The binder, an antibody Fv, covers a lysine-rich face of sex-regulated protein janus-B (janB) from Drosophila pseudoobscura pseudoobscura. This surface is built largely from strands, with neighbouring loops and helical segments, and has acidic residues among its basic ones.

Target sequence: MKILNCFSLIGQCAKPILRTYTSPAADLLKLPRVDIKEGKLRYLLLSVYIHGETKHARTVVRGWNTDSHDDIYYKNVRAMEKLGLCTKCLGGGKMDNDESARKIKIHGSCKTFGAANHHKTKEILLSSSKYKNFNITVKK

Starting antibody: VH: EVQLVESGGGLVKPGGSLRLSCAASGFTFSDYSMSWVRQTPEKRLEWVAYISYGGSYTYFPDSVQGRFTISRDNAKNSLYLQMNSLRAEDTAVYYCTRDEWGDWEGFDYWGQGTTVTVSS VL: DIVMTQTPLSLSVTPGQPASISCKSSQSLLDSDGKTYLNWYLQKPGQSPQLLIYEVSNRFSGVPDRFSGSGSGTDFTLKISRVEAEDVGVYYCMQGTHWPYTFGGGTKVEIK

Co-folded model of the target and the binder:
Amino acid sequence: MKILNCFSLIGQCAKPILRTYTSPAADLLKLPRVDIKEGKLRYLLLSVYIHGETKHARTVVRGWNTDSHDDIYYKNVRAMEKLGLCTKCLGGGKMDNDESARKIKIHGSCKTFGAANHHKTKEILLSSSKYKNFNITVKK
Amino acid sequence: EVQLVESGGGLVKPGGSLRLSCAASGFTFSDYSMSWVRQTPEKRLEWVAYISYGGSYTYFPDSVQGRFTISRDNAKNSLYLQMNSLRAEDTAVYYCTRDEWGDWEGFDYWGQGTTVTVSS
Amino acid sequence: DIVMTQTPLSLSVTPGQPASISCKSSQSLLDSDGKTYLNWYLQKPGQSPQLLIYEVSNRFSGVPDRFSGSGSGTDFTLKISRVEAEDVGVYYCMQGTHWPYTFGGGTKVEIK
């Protein structure tokens, strides 16, 4: 369920969790751009933003050893809702992340959300301190 | 031409250990994940070990978890299977296999196999 | 673990006649990426297994077009349009969608 639907259900003036803790902008800045496991992964490319405000949107990569892309989506949406943030899936795919070889292979798609822009995913990975020196290849 | 040649099979008593080797040639070994697949005397095929192309992660089915280990030496184009605490049900022909990645999952090339017999 | 059930267990075919082999999985093999990782292998007498069909219906390099694969979800079929003497052996289906990888029990094809 979208966080906007929850606030719409109880009215626009009822954003009590978000008003009393931290600014959504600060929480958005603290989100890791990359959170991926080692191994054969399913991954999603997610846009995370403040409700109704896209100028603070951040694109993040999330990759886990799960049986379904939907598991990754559900867990991330729920985590972002607790921070008062909206999530849009930009697509998904698969990764083979071998950290000993410093090599990541990116490919495939997600049935529910379509194929992510894997070259954008590669850019985000290379911008991170952990993966900046990895050999990252994209394959169809 | 892709070639995978297994060695190290033999006769071993229950509870014993054996180390299998696979020599790879005809492709860039370090670009591929590898597996071991065994074929029992009843002709059943069972996947038993997987290793990533850099060796960073491995997977095993429950039947061999904790008893088998898989390793690779990319400088020597070699794959290994260490089998410990062997049981009669481990008797099989063991194949070295190359895993494809990208648009499908599976074993595209297989070696000739090496026979392991676990018997008193 | 996903159980792969093949039928029949054996098949005797007159040369030039068609053959059909069924493979059924205990769960859907449709991955969340939209693909179905169901493969077919042939083990000829005295040889190691060789890949015939990957991802349900794609023939591997060098495989004759008399081999075709079809199916979806849990039900899959390998067809040989005209069986030749070189097609004898044991056929295995294999799924790569779910961990761990699992194989069917095999179908022996003989010439009679």

Residues are numbered sequentially along each chain, not by an antibody scheme. All structures and effects described here come from computation, not experiment.

## Design 1

Heavy-chain Trp104 has no steady target contact, while light-chain Trp99 rests against target Lys40. What do heavy-chain Trp104Tyr and light-chain Trp99Phe do?

Predicted affinity decreases sharply, and the starting antibody remains the parent sequence. No reliable pose emerges, which the old contacts do not explain.

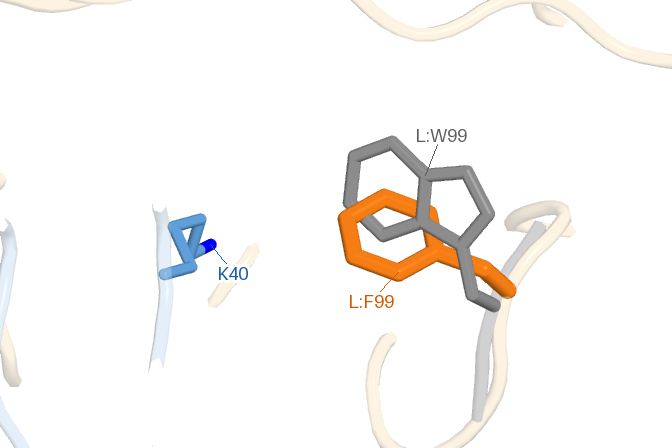
Light-chain Trp99Phe and target Lys40, with the old side chain gray, the new one orange and the target blue. Throughout, dashed lines are the polar contacts of just the one model drawn; the description keeps to bonds found in a majority of the models.

## Design 2

Heavy-chain Tyr32 grazes target Lys105, heavy-chain Ser52 hydrogen-bonds to target Asp98, and heavy-chain Tyr53 bonds to the target backbone at Asp96 and Lys103. Light-chain Asp33 salt-bridges target Lys94. What follows from heavy-chain Tyr32Gln, Ser52Tyr and Tyr53Phe with light-chain Asp33Ala?

This design is far less likely to bind, by the model, and is dropped. Its placement is uncertain. Losing a hydroxyl and a charge while crowding a small site could all contribute.

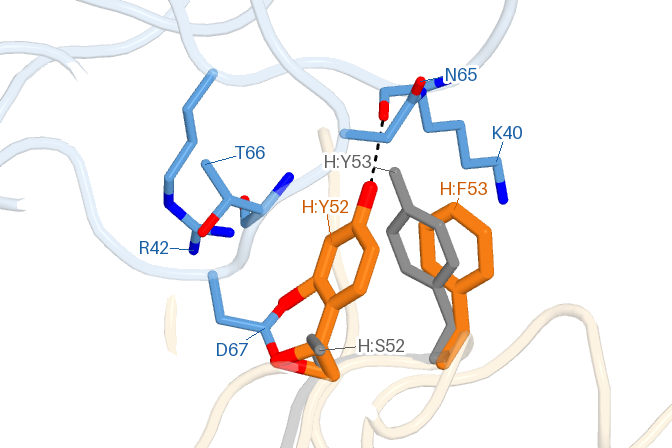
Heavy-chain Tyr53Phe and Ser52Tyr, with the old binder overlaid on the new pose and target Lys40, Arg42 and Asp67 drawn.

## Design 3

Heavy-chain Thr97, Asp99 and Trp104 lack steady contacts; light-chain Trp99 leans on target Lys40, which light-chain Tyr101 only brushes. How do heavy-chain Thr97Ala, Asp99Tyr and Trp104Tyr fare with light-chain Trp99Phe and Tyr101Trp?

The modelled interaction gets stronger, and this becomes the parent sequence. Heavy-chain Tyr99 hydrogen-bonds to target Lys40, while light-chain Phe99 makes no steady contact. Heavy-chain Trp101 gains packing against target Lys94 and Met95, and heavy-chain Tyr57 trades contact with target Asp98 for a bond to target Asp96. Both mutations from Design 1 are present, so the other three apparently compensate.

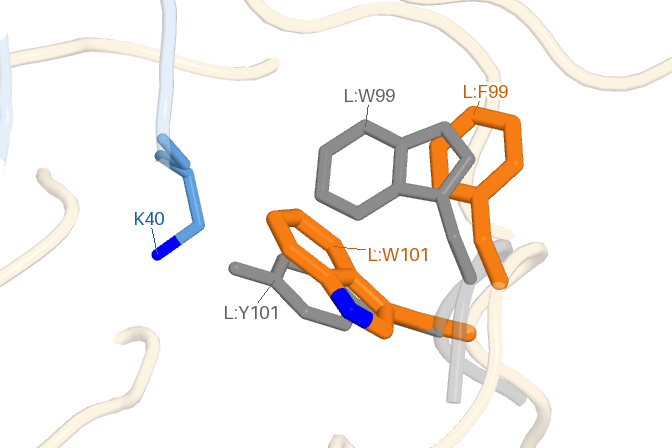
Light-chain Trp99Phe and Tyr101Trp with target Lys40.

## Design 4

Heavy-chain Tyr57 touches target Gly39, Lys40 and Asp96, heavy-chain Trp101 lies across the target's strands, and light-chain Leu30 meets target Lys111. What about heavy-chain Tyr57Gln and Trp101Tyr with light-chain Leu30Gly?

The result is expected to be a much weaker binder and is discarded. It has no dependable pose, perhaps because every replacement shrinks a packing surface.

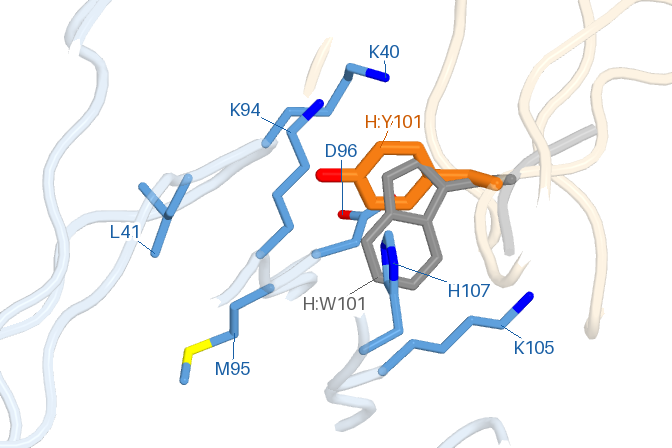
Heavy-chain Trp101Tyr with target residues including Lys94, Met95, Lys105 and His107.

## Design 5

Heavy-chain Tyr104Trp and Gly106Ala and light-chain Met94Trp enlarge residues without steady target contacts. Does the bulk matter?

The combination is predicted to be harmless but no help, so the parent sequence stays. The new residues remain disengaged, and gains elsewhere, including a salt bridge from heavy-chain Glu100 to target Lys139, bring no net benefit.

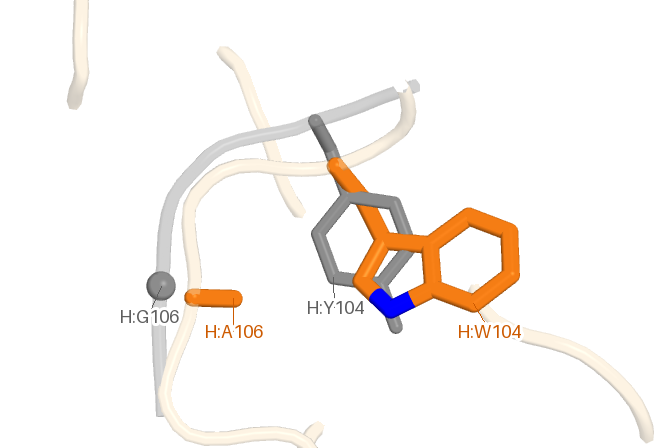
Heavy-chain Tyr104Trp and Gly106Ala, with no target residue near enough to draw.

## Design 6

Neither heavy-chain Tyr104 nor light-chain Asn39 steadily touches the target. What happens when they undergo Tyr104Trp and Asn39Tyr?

Predicted affinity is about unchanged, and neither mutation is kept. Both sites stay out of contact. Heavy-chain Glu105 gains a salt bridge to target Lys94 while heavy-chain Asp31 loses one to target Lys103, possibly an even trade.

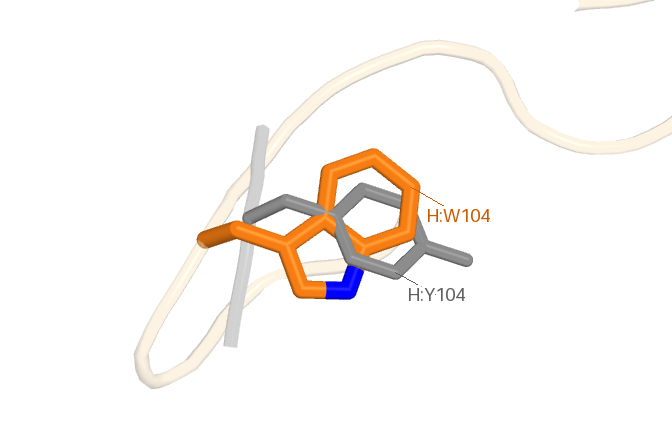
Heavy-chain Tyr104Trp, with no target residue in drawing range.

## Design 7

Heavy-chain Asp103Glu, Tyr104Leu and Gly106Ala alter CDR-H3 residues that have no lasting target contact. How does the model respond?

Predicted affinity increases, and all three enter the parent sequence. Heavy-chain Glu103 merely skims target His107, and light-chain Tyr37 loses its hydrogen bond to target Lys94. These contacts do not explain the gain; loop shape might.

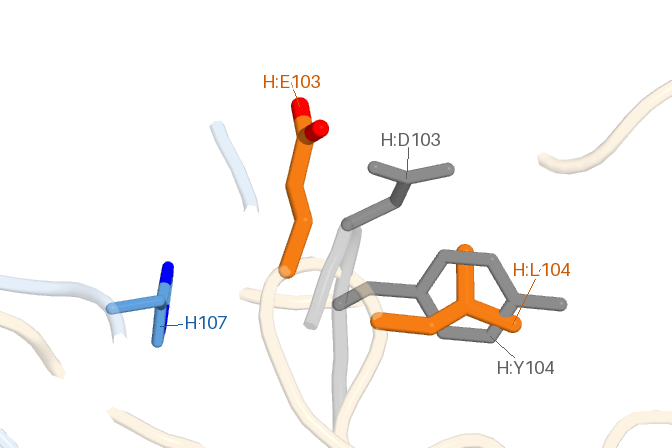
Heavy-chain Asp103Glu and Tyr104Leu with target His107.

## Design 8

Heavy-chain Ala106 and light-chain Gly96 lack steady contacts, while light-chain Phe99 now rests on target Lys40. What comes of heavy-chain Ala106Tyr with light-chain Gly96Ser and Phe99Tyr?

The modelled interaction gets much weaker, and the parent sequence stands. Light-chain Tyr99 scarcely reaches target Lys40, and heavy-chain Trp101 loses packing against target Lys94 and Ile106. Added bulk may displace CDR-H3.

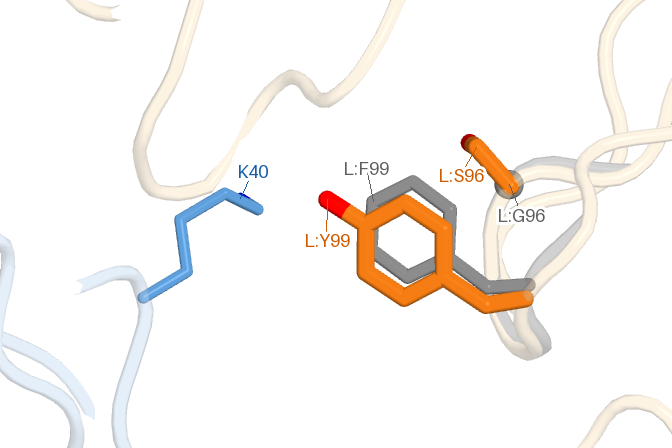
Light-chain Phe99Tyr and Gly96Ser with target Lys40.

## Design 9

Heavy-chain Glu100 has no steady target partner, and heavy-chain Glu103 grazes target His107. What is the effect of heavy-chain Glu100Tyr and Glu103Asp?

The pair is predicted to be harmful and is set aside. The tyrosine finds no partner, and the aspartate only brushes target His107 and Lys140. Removing negative charge near a basic surface is a plausible cause.

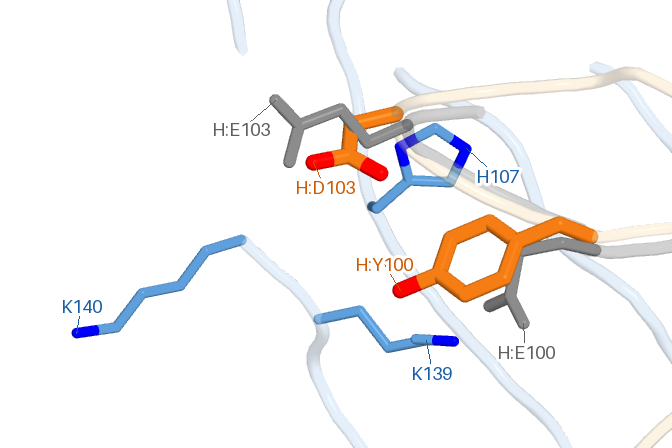
Heavy-chain Glu103Asp and Glu100Tyr with target His107, Lys139 and Lys140.

## Design 10

Light-chain Lys35 lightly touches target His107, as light-chain Thr97 does target Arg42. Where do light-chain Lys35Arg and Thr97Glu lead?

This design is expected to be a stronger binder and becomes the parent sequence. Light-chain Glu97 salt-bridges target Arg42, which gives up its hydrogen bond to light-chain Ser32, while light-chain Arg35 remains peripheral. Heavy-chain Glu100 pairs with target Lys139, and light-chain Tyr37 regains target Lys94. Better charge matching probably helps, though neither mutation is tested alone.

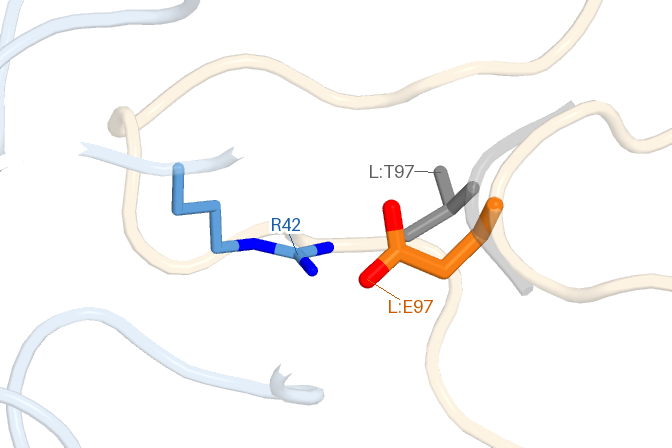
Light-chain Thr97Glu with target Arg42.

## Design 11

Light-chain Asp33 salt-bridges target Lys94, and its backbone bonds to target Ser109. What does light-chain Asp33Gln do alone?

Predicted affinity falls steeply, so the aspartate stays. The model cannot place this antibody confidently. Glutamine is longer and neutral, suggesting that the site needs the charge, the compact shape or both.

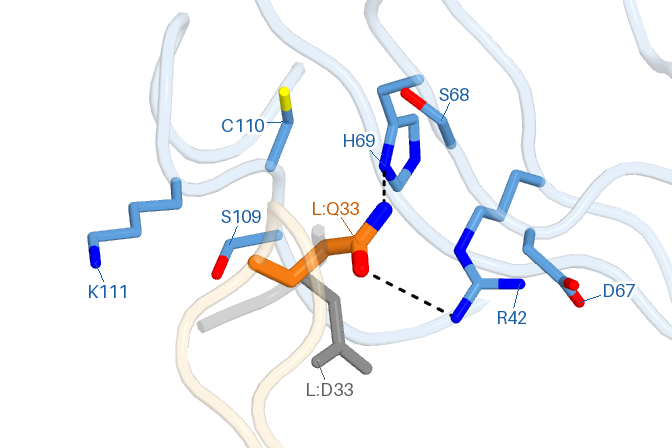
Light-chain Asp33Gln with target residues including Arg42, His69, Ser109 and Lys111.

## Design 12

Heavy-chain Glu100 pairs with target Lys139, light-chain Glu97 pairs with target Arg42, and light-chain Arg35 skims target His107. How does heavy-chain Glu100Tyr fare with the light-chain reversions Arg35Lys and Glu97Thr?

By the model, binding becomes less likely, and the parent sequence is retained. Both salt bridges disappear, as do the contacts of heavy-chain Trp101 with target Lys139 and light-chain Tyr37 with target Lys94. Light-chain Ser32 regains target Arg42, apparently too little to offset the lost charges.

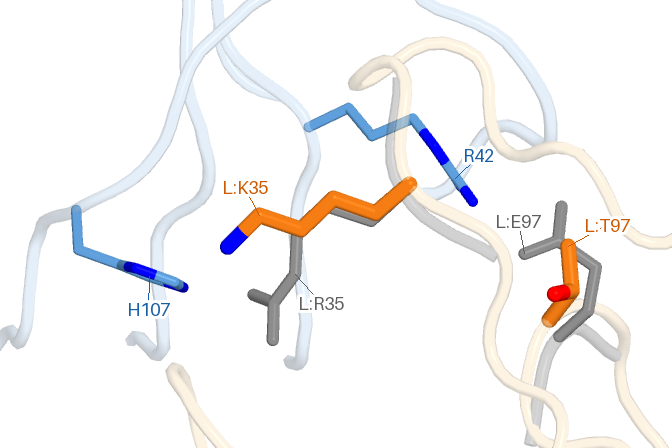
Light-chain Glu97Thr and Arg35Lys with target Arg42 and His107.

## Design 13

Light-chain Gly96 and His98 make no steady contact, and light-chain Phe99 lies against target Lys40. What results from light-chain Gly96Ser, His98Arg and Phe99Tyr?

The modelled interaction holds about level, and nothing is carried forward. The arginine salt-bridges target Asp67 but approaches target Arg42, so attraction and repulsion may cancel. The tyrosine only grazes target Lys40, which gains packing from heavy-chain Trp101.

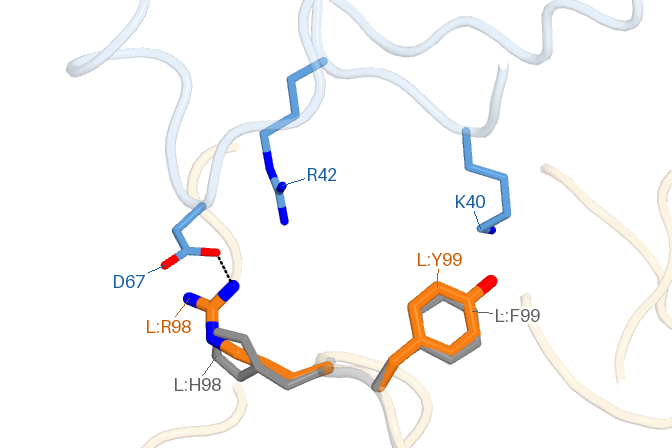
Light-chain His98Arg and Phe99Tyr with target Lys40, Arg42 and Asp67.

## Design 14

What if only light-chain Gly96Ser and Phe99Tyr are made, replacing the noncontacting glycine and the ring against target Lys40?

Predicted affinity hardly moves, and the parent sequence stays. The serine makes no steady contact, and the tyrosine brushes target Lys40. This tolerance points to heavy-chain Ala106Tyr as the likely problem in Design 8, although the parent sequence differs there.

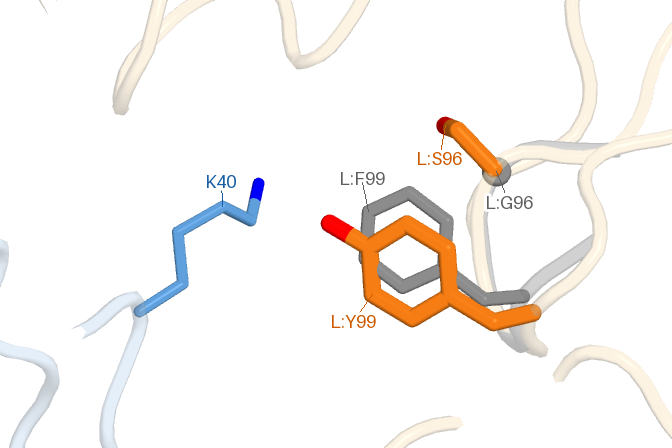
Light-chain Phe99Tyr and Gly96Ser, shown with target Lys40.

## Design 15

Heavy-chain Tyr53 packs among target Asp96, Asp98, Ala101, Lys103 and Lys105. Heavy-chain Glu103 grazes target His107, and light-chain Gly34 grazes target Lys111. What do heavy-chain Tyr53Gln and Glu103Lys do with light-chain Gly34Asp?

They are predicted to be very harmful and are rejected. No trustworthy pose remains. Lost aromatic packing and a new positive charge near a basic surface are both suspects, but neither is isolated.

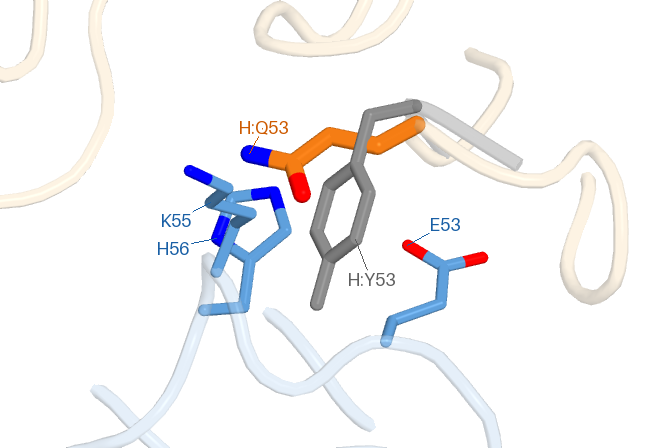
Heavy-chain Tyr53Gln, with the old binder overlaid on the new pose and target Glu53, Lys55 and His56 drawn.

## What the target wants

Design 10 is the best overall, with predicted affinity far above the start. It carries heavy-chain Thr97Ala, Asp99Tyr, Asp103Glu, Trp104Leu and Gly106Ala, and light-chain Lys35Arg, Thr97Glu, Trp99Phe and Tyr101Trp.

Final antibody: VH: EVQLVESGGGLVKPGGSLRLSCAASGFTFSDYSMSWVRQTPEKRLEWVAYISYGGSYTYFPDSVQGRFTISRDNAKNSLYLQMNSLRAEDTAVYYCARYEWGELEAFDYWGQGTTVTVSS VL: DIVMTQTPLSLSVTPGQPASISCKSSQSLLDSDGRTYLNWYLQKPGQSPQLLIYEVSNRFSGVPDRFSGSGSGTDFTLKISRVEAEDVGVYYCMQGEHFPWTFGGGTKVEIK

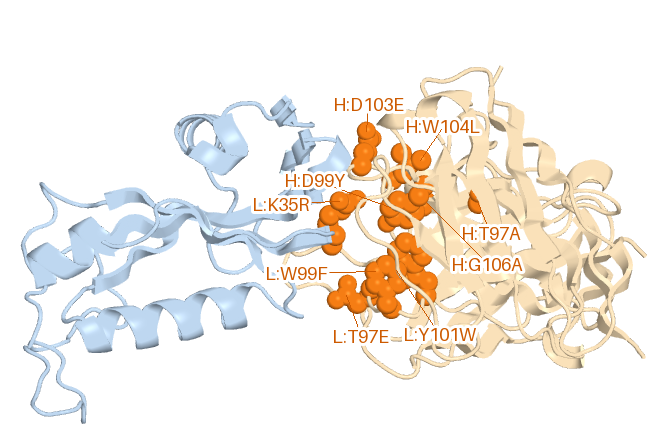
The final complex, with the target pale blue, the binder pale orange and side chains that differ from the start as orange spheres.

The predictions favor acidic side chains facing the target's basic ones. Light-chain Asp33 at target Lys94 has the clearest support. Light-chain Asp31 and Glu97 meet target Arg42, while heavy-chain Asp31, Glu100 and Glu105 meet target Lys103, Lys139 and Lys40, respectively.

They also favor aromatic packing from heavy-chain Tyr53, Tyr57 and Trp101, a hydrogen bond from heavy-chain Tyr99 to target Lys40, and small heavy-chain residues such as Ser52 around target Asp98, although this evidence comes from combined mutations.

The modelled results argue against removing the paired acids, shrinking those aromatics or placing a large ring at heavy-chain position 106. Extra contacts alone do not ensure a predicted gain, as when a new salt bridge also brings like charges together.